Biochemist: A tyrosine on one of the target's helices sits where both chains of this antibody Fv can reach it. The target is a DUF4123 domain-containing protein from Rhodanobacteraceae.

Target sequence: MRIVFKHEQQHIYAVLDGCMLAELPQRLQSSGCPCSCLFSGTLDPMLESAAPWLVELPAQAPFTRAILREVWNEHAGILLQTAAEIDLYTVRHHLRRFLRVSGPGGAPMLFRFYDPRAFRITVPRLRQADYKAFIGPLQGVFTEADDTVGALYFTADGAIEGQRLSFQLATTG

Starting design: VH: EVKLEESGGGLVQPGGSMKLSCAASGFKMEFYDMDWVRQSPEKGLEWVAEIDKVFGKIAIHYAESVKGRFTVSRDDSKSSVYLQMNSLRAEDTGIYYCSGAERGYWGQGTLVTVSA VL: QVVLTQSPGIMSASPGEKVTITCSASSSVDEMYWFQQKPGTSPKLWIYSTSNLMSGVPARFRGSGSGTSYSLTISRMEAEDAATYYCQQEKGGIVTFGGGTKLEIK

Structure prediction before any mutation:
């Protein structure tokens, strides 16, 4: 599996689902990769371990290859692509705006956009203006495909539904 | 490069009106909350107003000290945020900063002086 | 509205000293933000969500706290750390700042 970084002016982030990855906060802290929990406030350890975590994945970091091989096709997260000037804080700020949405009857609900199964069902069905707002400052979002072959790539400039790609995660060696 | 540039400040008499503008470049402002924050020697940093848009819904909040007198607005097609200030008082004197992404980005500020 | 009280208002530290600045909230808040401002410049977001450092902030800075009590700590003071630091919170869409702590180098 390879993601090809064509320019040094791009960042790759992941939103990883703590429900799907054992001891995720501890593993992220040990990785040396910049990371932050998407939930706010003081969380008990069980909730913190199950929370969605945002991490920057430098191409050369050993953690990047390890975690991508572990999570792909396991429903454990999504990948985000940005221009170089978009930092962790900005990505976190943007994503947090969409964690809570109005459900039936106006009740607040958690939008689990970081679960690729939920992403593939919900995001392509957004109104076009809402879809563009969700992609927002991102260049695109990669998800695993529903058939476990290749990936889907979603951009603001494309159709609402993701573009099916045959891609491989780049390994540095 | 992200830039926010405020303009429109100056000297105004108490009871007067003034409109500040903030021009954003280097990012797509339409995807961010935007704020006005002011600073004076007496009060330090004081948040003034926030305007946000999420899934087409506009949310606006004001500090109690300016509510009813100030109006924040945005024009995303021009990458601009505005602050209309009416019924100005001496205590409104300060440097007014435009900021965005929950005060993650800041301009250099524009000075507003309310004096007789 | 939540009132943030910073302490101390002014302090000095020698190079290498540990520095602690506190921020007390009049009622419980979920998290705290910290800004650094040097004379003649705009504030800069320094620490977000209580403990997360902005990109480029030296690792000697640490944010911590919960409820009504929060702090910014510098493990080893350096000359470039001399600045005014402000805490900030948001609750119910209303943002408030602390009064600031001016940190000077000896």
């Amino acid at each position: 599996m390879r993601i090809v970084f064509k320019h040094e002016q791009q960042h790759i982030y992941a939103v990883l689902d703590g429900c799907m990855l054992a001891e995720l906060p501890q593993r992220l802290q040990s990785s040396g990769c910049p990371c932050s929990c998407l939930f706010s406030g003081t969380l008990d350890p069980m909730l913190e371990s199950a929370a969605p975590w945002l991490v920057e994945l430098p191409a050369q970091a050993p953690f990047t290859r390890a975690i991508l091989r572990e999570v792909w096709n396991e429903h454990a997260g999504i990948l985000l692509q940005t221009a170089a000037e978009i930092d962790l804080y900005t990505v976190r700020h943007h994503l947090r705006r969409f964690l809570r949405v109005s459900g039936p009857g106006g009740a607040p609900m958690l939008f689990r956009f970081y679960d690729p199964r939920a992403f593939r069902i919900t995001v392509p069905r957004l109104r076009q203006a809402d879809y563009k707002a969700f992609i927002g400052p991102l260049q695109g979002v990669f998800t695993e495909a529903d058939d476990t072959v290749g990936a889907l790539y979603f951009t603001a400039d494309g159709a609402i539904e993701g573009q099916r790609l045959s891609f491989q995660l780049a390994t540095t060696g | 490069e992200v830039k926010l540039e405020e303009s429109g400040g100056g000297l105004v008499q108490p009871g007067g009106s003034m409109k500040l503008s903030c021009a954003a470049s280097g990012f797509k402002m339409e995807f961010y909350d935007m704020d006005w924050v002011r600073q004076s020697p007496e009060k330090g940093l004081e948040w003034v107003a926030e305007i946000d848009k999420v899934f087409g819904k506009i949310a606006i909040h004001y500090a109690e000290s300016v509510k009813g007198r100030f109006t924040v607005s945005r024009d995303d097609s021009k990458s601009s945020v505005y602050l209309q200030m009416n019924s100005l008082r001496a205590e409104d004197t300060g440097i007014y900063y435009c900021s965005g992404a929950e005060r993650g980005y800041w301009g250099q500020g524009t000075l507003v002086t309310v004096s007789a | 509205q939540v009132v943030l009280t910073q302490s101390p208002g002014i302090m000095s530290a020698s190079p290498g000293e540990k520095v602690t600045i506190t921020c007390s909230a009049s009622s419980s808040v979920d998290e705290m933000y910290w800004f650094q401002q040097k004379p003649g410049t705009s504030p800069k977001l320094w620490i977000y969500s209580t403990s997360n450092l902005m990109s480029g902030v030296p690792a000697r800075f640490r944010g911590s706290g919960s409820g009504t009590s929060y702090s910014l700590t510098i493990s080893r003071m350096e000359a470039e750390d001399a600045a005014t630091y402000y805490c900030q919170q948001e609750k119910g869409g209303i943002v408030t700042f602390g009064g600031g702590t001016k940190l000077e180098i000896k």

How do they meet?

Structural biologist: The structures and outcomes here all come from computation, with nothing measured at the bench. Numbering is sequential along each chain; binder residues carry VH or VL, and unprefixed ones belong to the target.

Your tyrosine, Y89, lies against VL L45, VL Y48 and VL M54, and forms backbone hydrogen bonds with CDR-H3. Nearby are the polar T90 and H93 and two arginines: R92 faces VL S49, while R97 forms a salt bridge with VH D52. CDR-H2 also covers F98.

Biochemist: What does the first trial, VH F31→W in CDR-H1, do?

Structural biologist: It ranks about level with the start, which remains the running best. Phenylalanine rests against A133, G136 and P137. Tryptophan keeps the latter two, loses A133 and adds a backbone hydrogen bond to R97. The larger ring seems to exchange contacts without a net benefit.

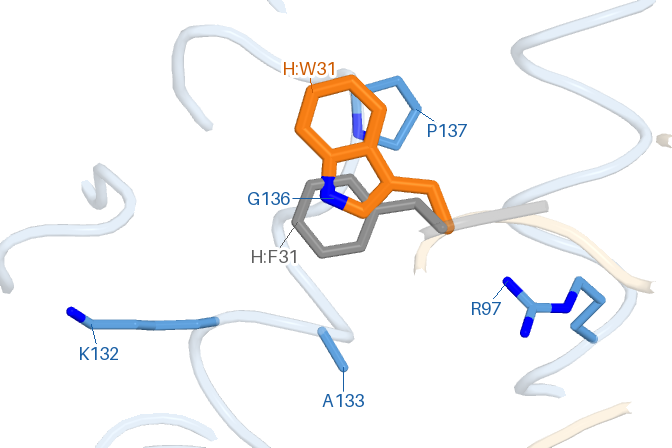
VH F31→W beside R97, K132, A133, G136 and P137, with the old side chain gray, the new one orange and target residues blue. In every panel, a dashed line is a polar contact in that particular model; a bond that most other predictions lack is treated as absent in the text.

Biochemist: And VL S49→D, in CDR-L2?

Structural biologist: Predicted affinity rises, and this becomes the running best. Serine offers R92 a hydrogen bond; aspartate forms a salt bridge with it, touches S40 and hydrogen-bonds to the G41 backbone. VL Y48 also gains contact with R92. A carboxylate plausibly suits this spot because it can both pair with the positive arginine and accept hydrogen bonds from the neighboring loop.

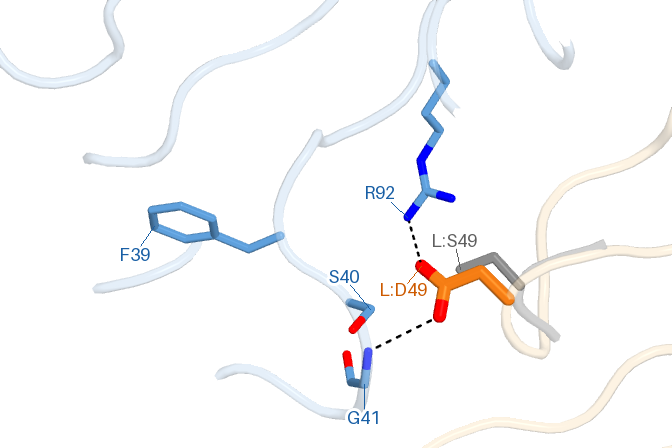
VL S49→D with target F39, S40, G41 and R92.

Biochemist: With that aspartate in place, how does VH A101→N in CDR-H3 fare?

Structural biologist: It gives a better predicted binder and is carried forward. Alanine touches H93 and makes a backbone hydrogen bond to Y89. Asparagine retains that bond but lies against T90 and hydrogen-bonds to it, while VH Y105 loses its own bond to T90. A short amide is a natural partner for a threonine hydroxyl, which may explain the gain, though other contacts shift too, including a new hydrogen bond from VH E102 to H93.

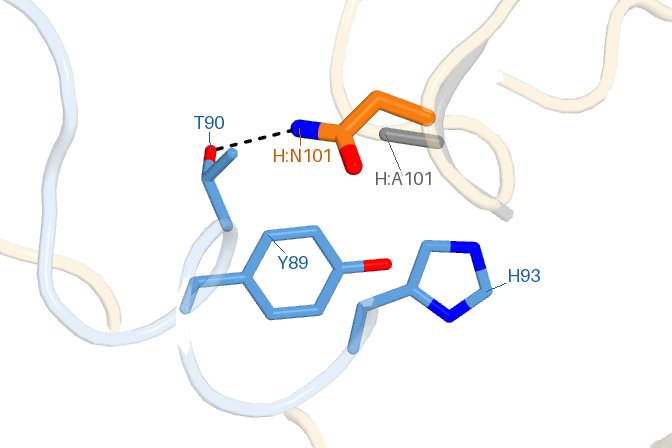
VH A101→N with target Y89, T90 and H93.

Biochemist: What about VH N101→F at the same position?

Structural biologist: Predicted affinity falls steeply, so asparagine stays. Phenylalanine preserves the backbone bond to Y89 and presses against T90 and H93, but its ring cannot replace the hydrogen bond to T90. VH V54 also loses touch with F98. I infer that a bulky, nonpolar group fits poorly between these polar residues.

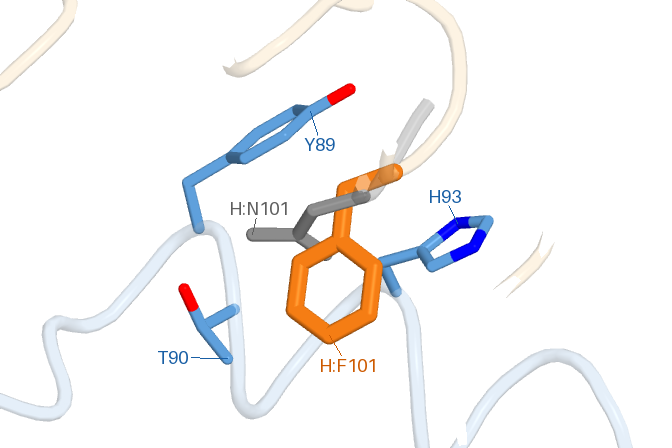
VH N101→F beside target Y89, T90 and H93.

Biochemist: How does VH F31→W behave on the present running best?

Structural biologist: The ranking again hardly moves, and the mutation is left out. Here either residue makes the backbone bond to R97, and tryptophan trades A133 for P137. VH F55 gains contact with V101 and L126, while VL N52 loses a hydrogen bond to S36, so the changes may offset each other.

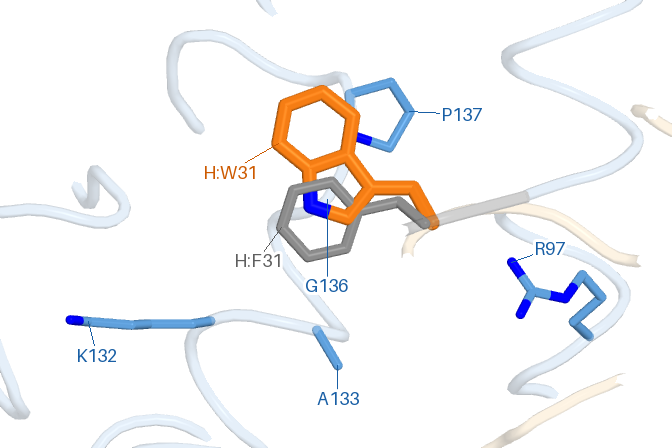
VH F31→W among target R97, K132, A133, G136 and P137.

Biochemist: And the mutation VH F31→Y?

Structural biologist: It is predicted to be harmless, without displacing the running best. Tyrosine reproduces phenylalanine's contacts with A133 and G136 and the backbone bond to R97. Its added hydroxyl finds no evident partner.

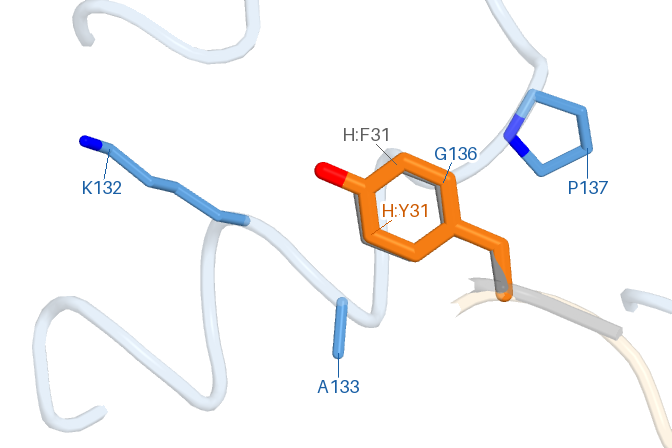
VH F31→Y with target K132, A133, G136 and P137.

Biochemist: Back in CDR-H3, what follows from VH Y105→S?

Structural biologist: Predicted affinity holds about steady, and tyrosine is retained. In the running best its ring only grazes T90, and serine has no lasting contact with the target. There seems to be little at the interface to lose by shortening it.

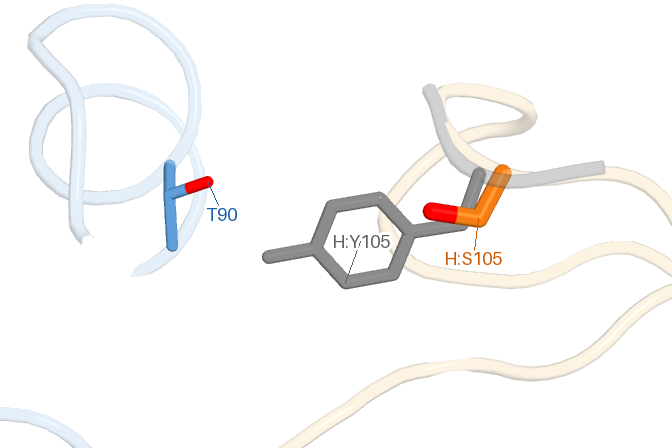
VH Y105→S near target T90.

Biochemist: What does a charge reversal do, VH K28→D in CDR-H1?

Structural biologist: The design ranks much as before, so the running best stands. Neither lysine nor aspartate engages the target consistently, although VH F31 picks up a contact with K132. Added negative charge probably needs a partner within reach, as VL D49 has in R92.

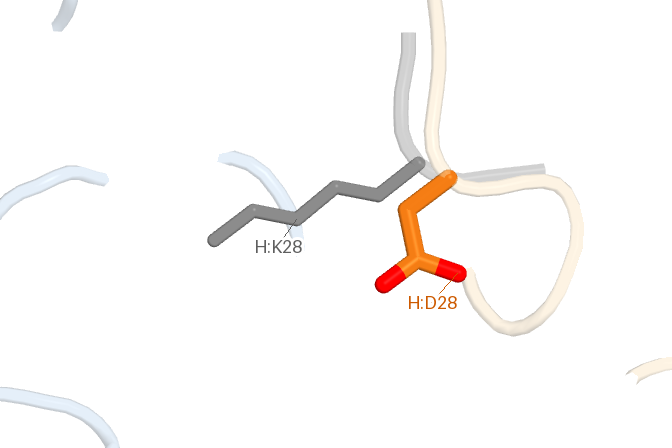
VH K28→D, with no target residue close enough to draw.

Biochemist: How about VH Y105→Q?

Structural biologist: That is predicted to be neutral and is not kept. Glutamine gives up tyrosine's glancing contact with T90, and its amide forms no steady replacement. Together with the serine result, this suggests a peripheral position.

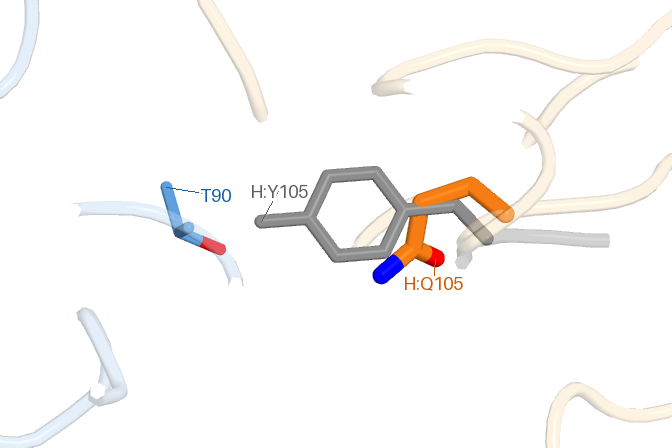
VH Y105→Q near target T90.

Biochemist: The next trial is in the framework: VL Y48→Q.

Structural biologist: It is a poorer predicted binder, so tyrosine remains. The ring lies against both Y89 and R92, whereas glutamine reaches only Y89. A flexible, polar amide is probably a poor substitute for a broad, largely nonpolar surface beside the target's ring. Framework residues can be working parts of an interface.

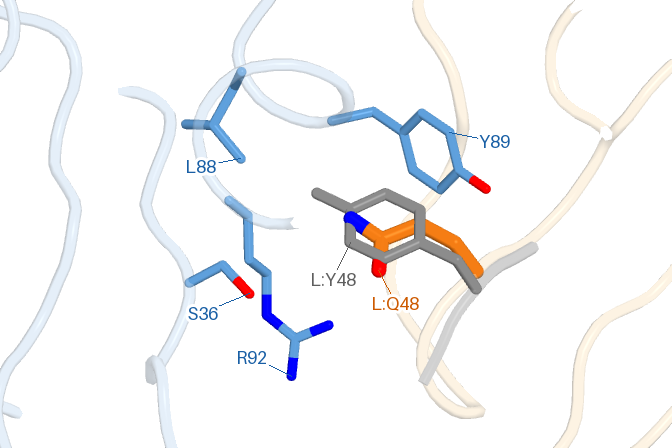
VL Y48→Q with target S36, L88, Y89 and R92.

Biochemist: Where does VH N101→L rank?

Structural biologist: Lower than the running best, and it is dropped. Leucine keeps the backbone bond to Y89 and touches T90 and H93, but lacks asparagine's hydrogen bond to T90. VH Y105 regains its bond to that threonine, apparently without compensating. Since leucine is close to asparagine in shape, polarity seems to matter here, and phenylalanine's extra bulk may account for its larger penalty.

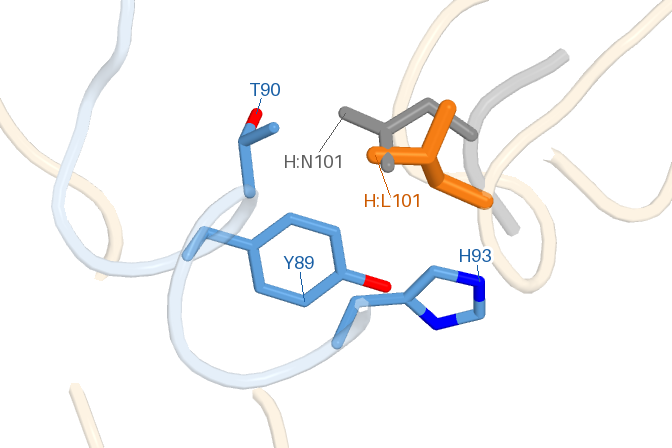
VH N101→L among target Y89, T90 and H93.

Biochemist: What happens next door, with VH E102→G?

Structural biologist: This mutation is predicted to be helpful and joins the running best. Glutamate leans on H93 and hydrogen-bonds to it, besides making a backbone bond to Y89. Glycine makes backbone hydrogen bonds to both. In CDR-H2, VH V54 gains contact with R97, and VH F55 with V101 and L126. Removing the side chain may let the loop settle closer to the helix, so that its main chain does the work.

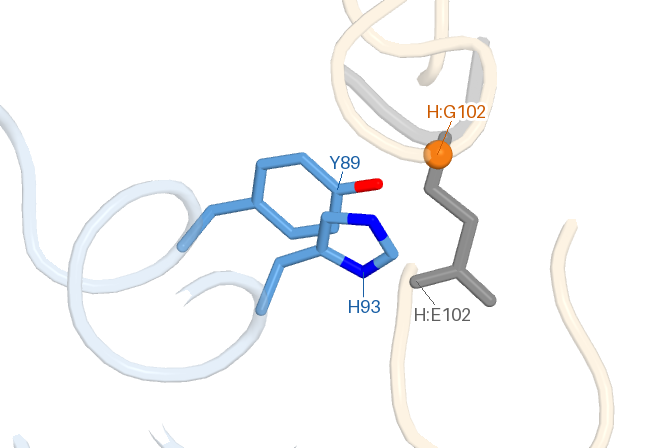
VH E102→G with target Y89 and H93.

Biochemist: On that glycine background, what does VH F31→Y do?

Structural biologist: It leaves predicted affinity essentially unchanged, and phenylalanine stays. Tyrosine holds on to A133, G136 and the backbone bond to R97, swapping K132 for P137. Either ring appears to serve equally well.

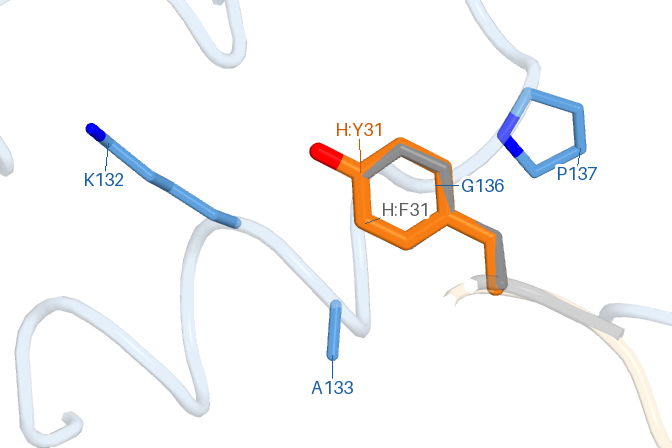
VH F31→Y beside target K132, A133, G136 and P137.

Biochemist: And a smaller, polar residue there, VH F31→N?

Structural biologist: It ranks alongside the running best and is not adopted. Asparagine loses the ring's contacts with K132 and A133, but keeps the backbone bond to R97 and adds a hydrogen bond to the G136 backbone. That bond may make up for the lost surface, or the ring may contribute little to begin with.

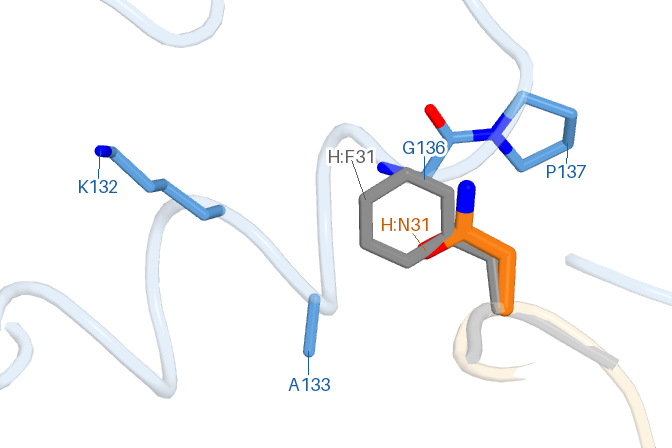
VH F31→N with target K132, A133, G136 and P137.

Biochemist: How does VL Y48→M compare?

Structural biologist: It is predicted to be harmless, though tyrosine is kept. Methionine touches Y89 and lets go of R92, which gains a hydrogen bond from VL Y33. Glutamine also loses R92 yet ranks lower, so that loss alone cannot explain both results. Methionine's nonpolar character may suit Y89 better, with the caveat that the two trials start from different backgrounds.

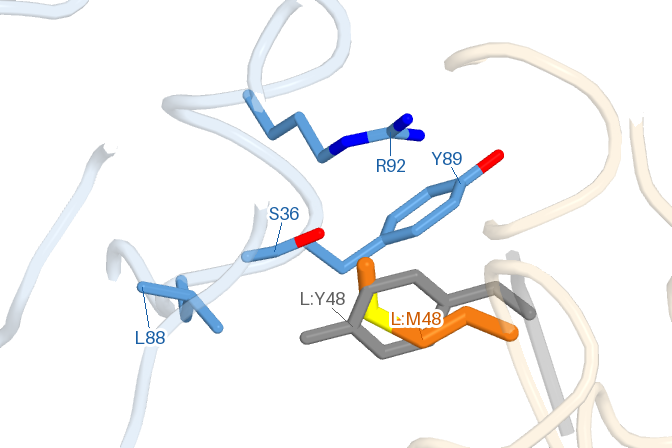
VL Y48→M beside target S36, L88, Y89 and R92.

Biochemist: What comes of VL D49→F?

Structural biologist: Predicted affinity is about the same, and aspartate stays. In the running best it hydrogen-bonds to S36 and forms the salt bridge with R92. Phenylalanine gives up both bonds and instead spreads across C37, S40 and R92, while VL E31 gains a salt bridge with R96. Aromatic rings can lie favorably against arginine, so broader contact may substitute for charge pairing.

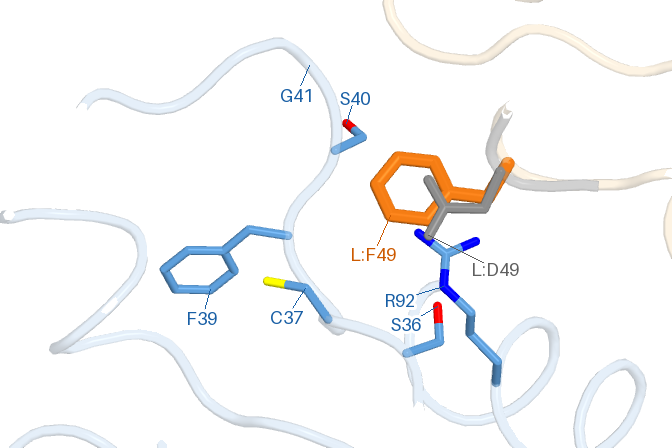
VL D49→F with target S36, C37, F39, S40, G41 and R92.

Biochemist: And VH G102→T?

Structural biologist: That mutation is predicted to be harmful, so glycine remains. Threonine keeps the backbone bond to Y89 but merely touches H93, where glycine makes a backbone hydrogen bond. VH D33 loses its hydrogen bond to H93 as well. With glutamate also ranking below glycine, a side chain here probably hinders the fit around the histidine.

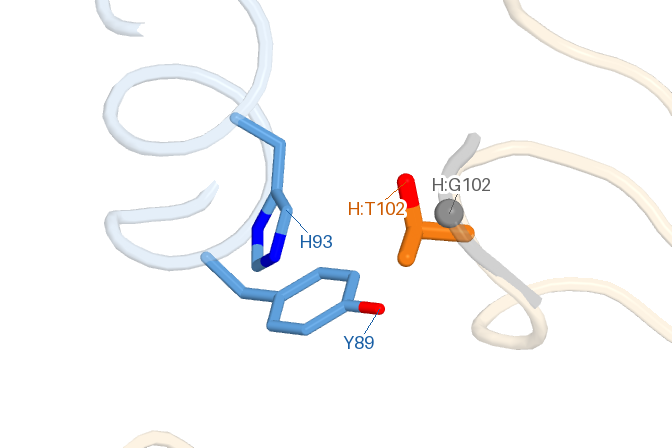
VH G102→T beside target Y89 and H93.

Biochemist: Which design is best overall?

Structural biologist: The one combining VL S49→D, VH A101→N and VH E102→G. It is a far better predicted binder than the start, and its interface is modelled with confidence.

Its sequence: VH: EVKLEESGGGLVQPGGSMKLSCAASGFKMEFYDMDWVRQSPEKGLEWVAEIDKVFGKIAIHYAESVKGRFTVSRDDSKSSVYLQMNSLRAEDTGIYYCSGNGRGYWGQGTLVTVSA VL: QVVLTQSPGIMSASPGEKVTITCSASSSVDEMYWFQQKPGTSPKLWIYDTSNLMSGVPARFRGSGSGTSYSLTISRMEAEDAATYYCQQEKGGIVTFGGGTKLEIK

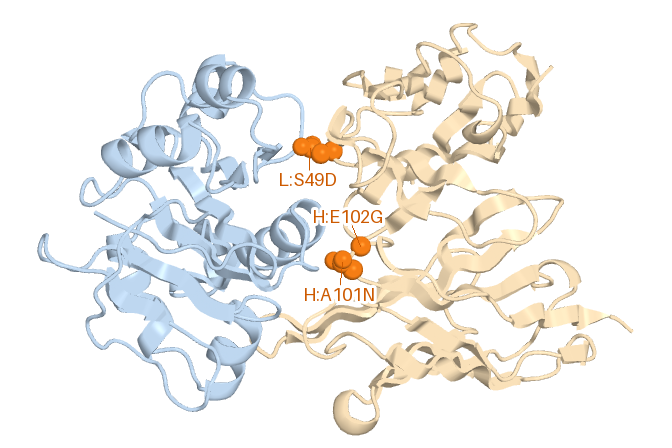
The whole final complex, with the target pale blue, the binder pale orange and side chains that differ from the start as orange spheres.

Biochemist: So what does this target want from a binder?

Structural biologist: The predictions favor a close, polar fit of CDR-H3 against Y89, T90 and H93: asparagine at VH 101 to hydrogen-bond with the threonine, and glycine at VH 102 for backbone bonding. Beside Y89 they favor an aromatic or nonpolar side chain at VL 48. Facing R92, VL 49 does better with aspartate than serine, and phenylalanine serves about as well as aspartate.

The modelled interface also includes the salt bridge from VH D52 to R97, and VH F55 in a hydrophobic patch formed by F98, V101, F111, L126 and F134, though no trial tests either position. VH 28, VH 31 and VH 105 tolerate the substitutions tried but gain nothing from them. What the predictions advise against is a large hydrophobic residue at VH 101, glutamate or threonine at VH 102, and glutamine at VL 48.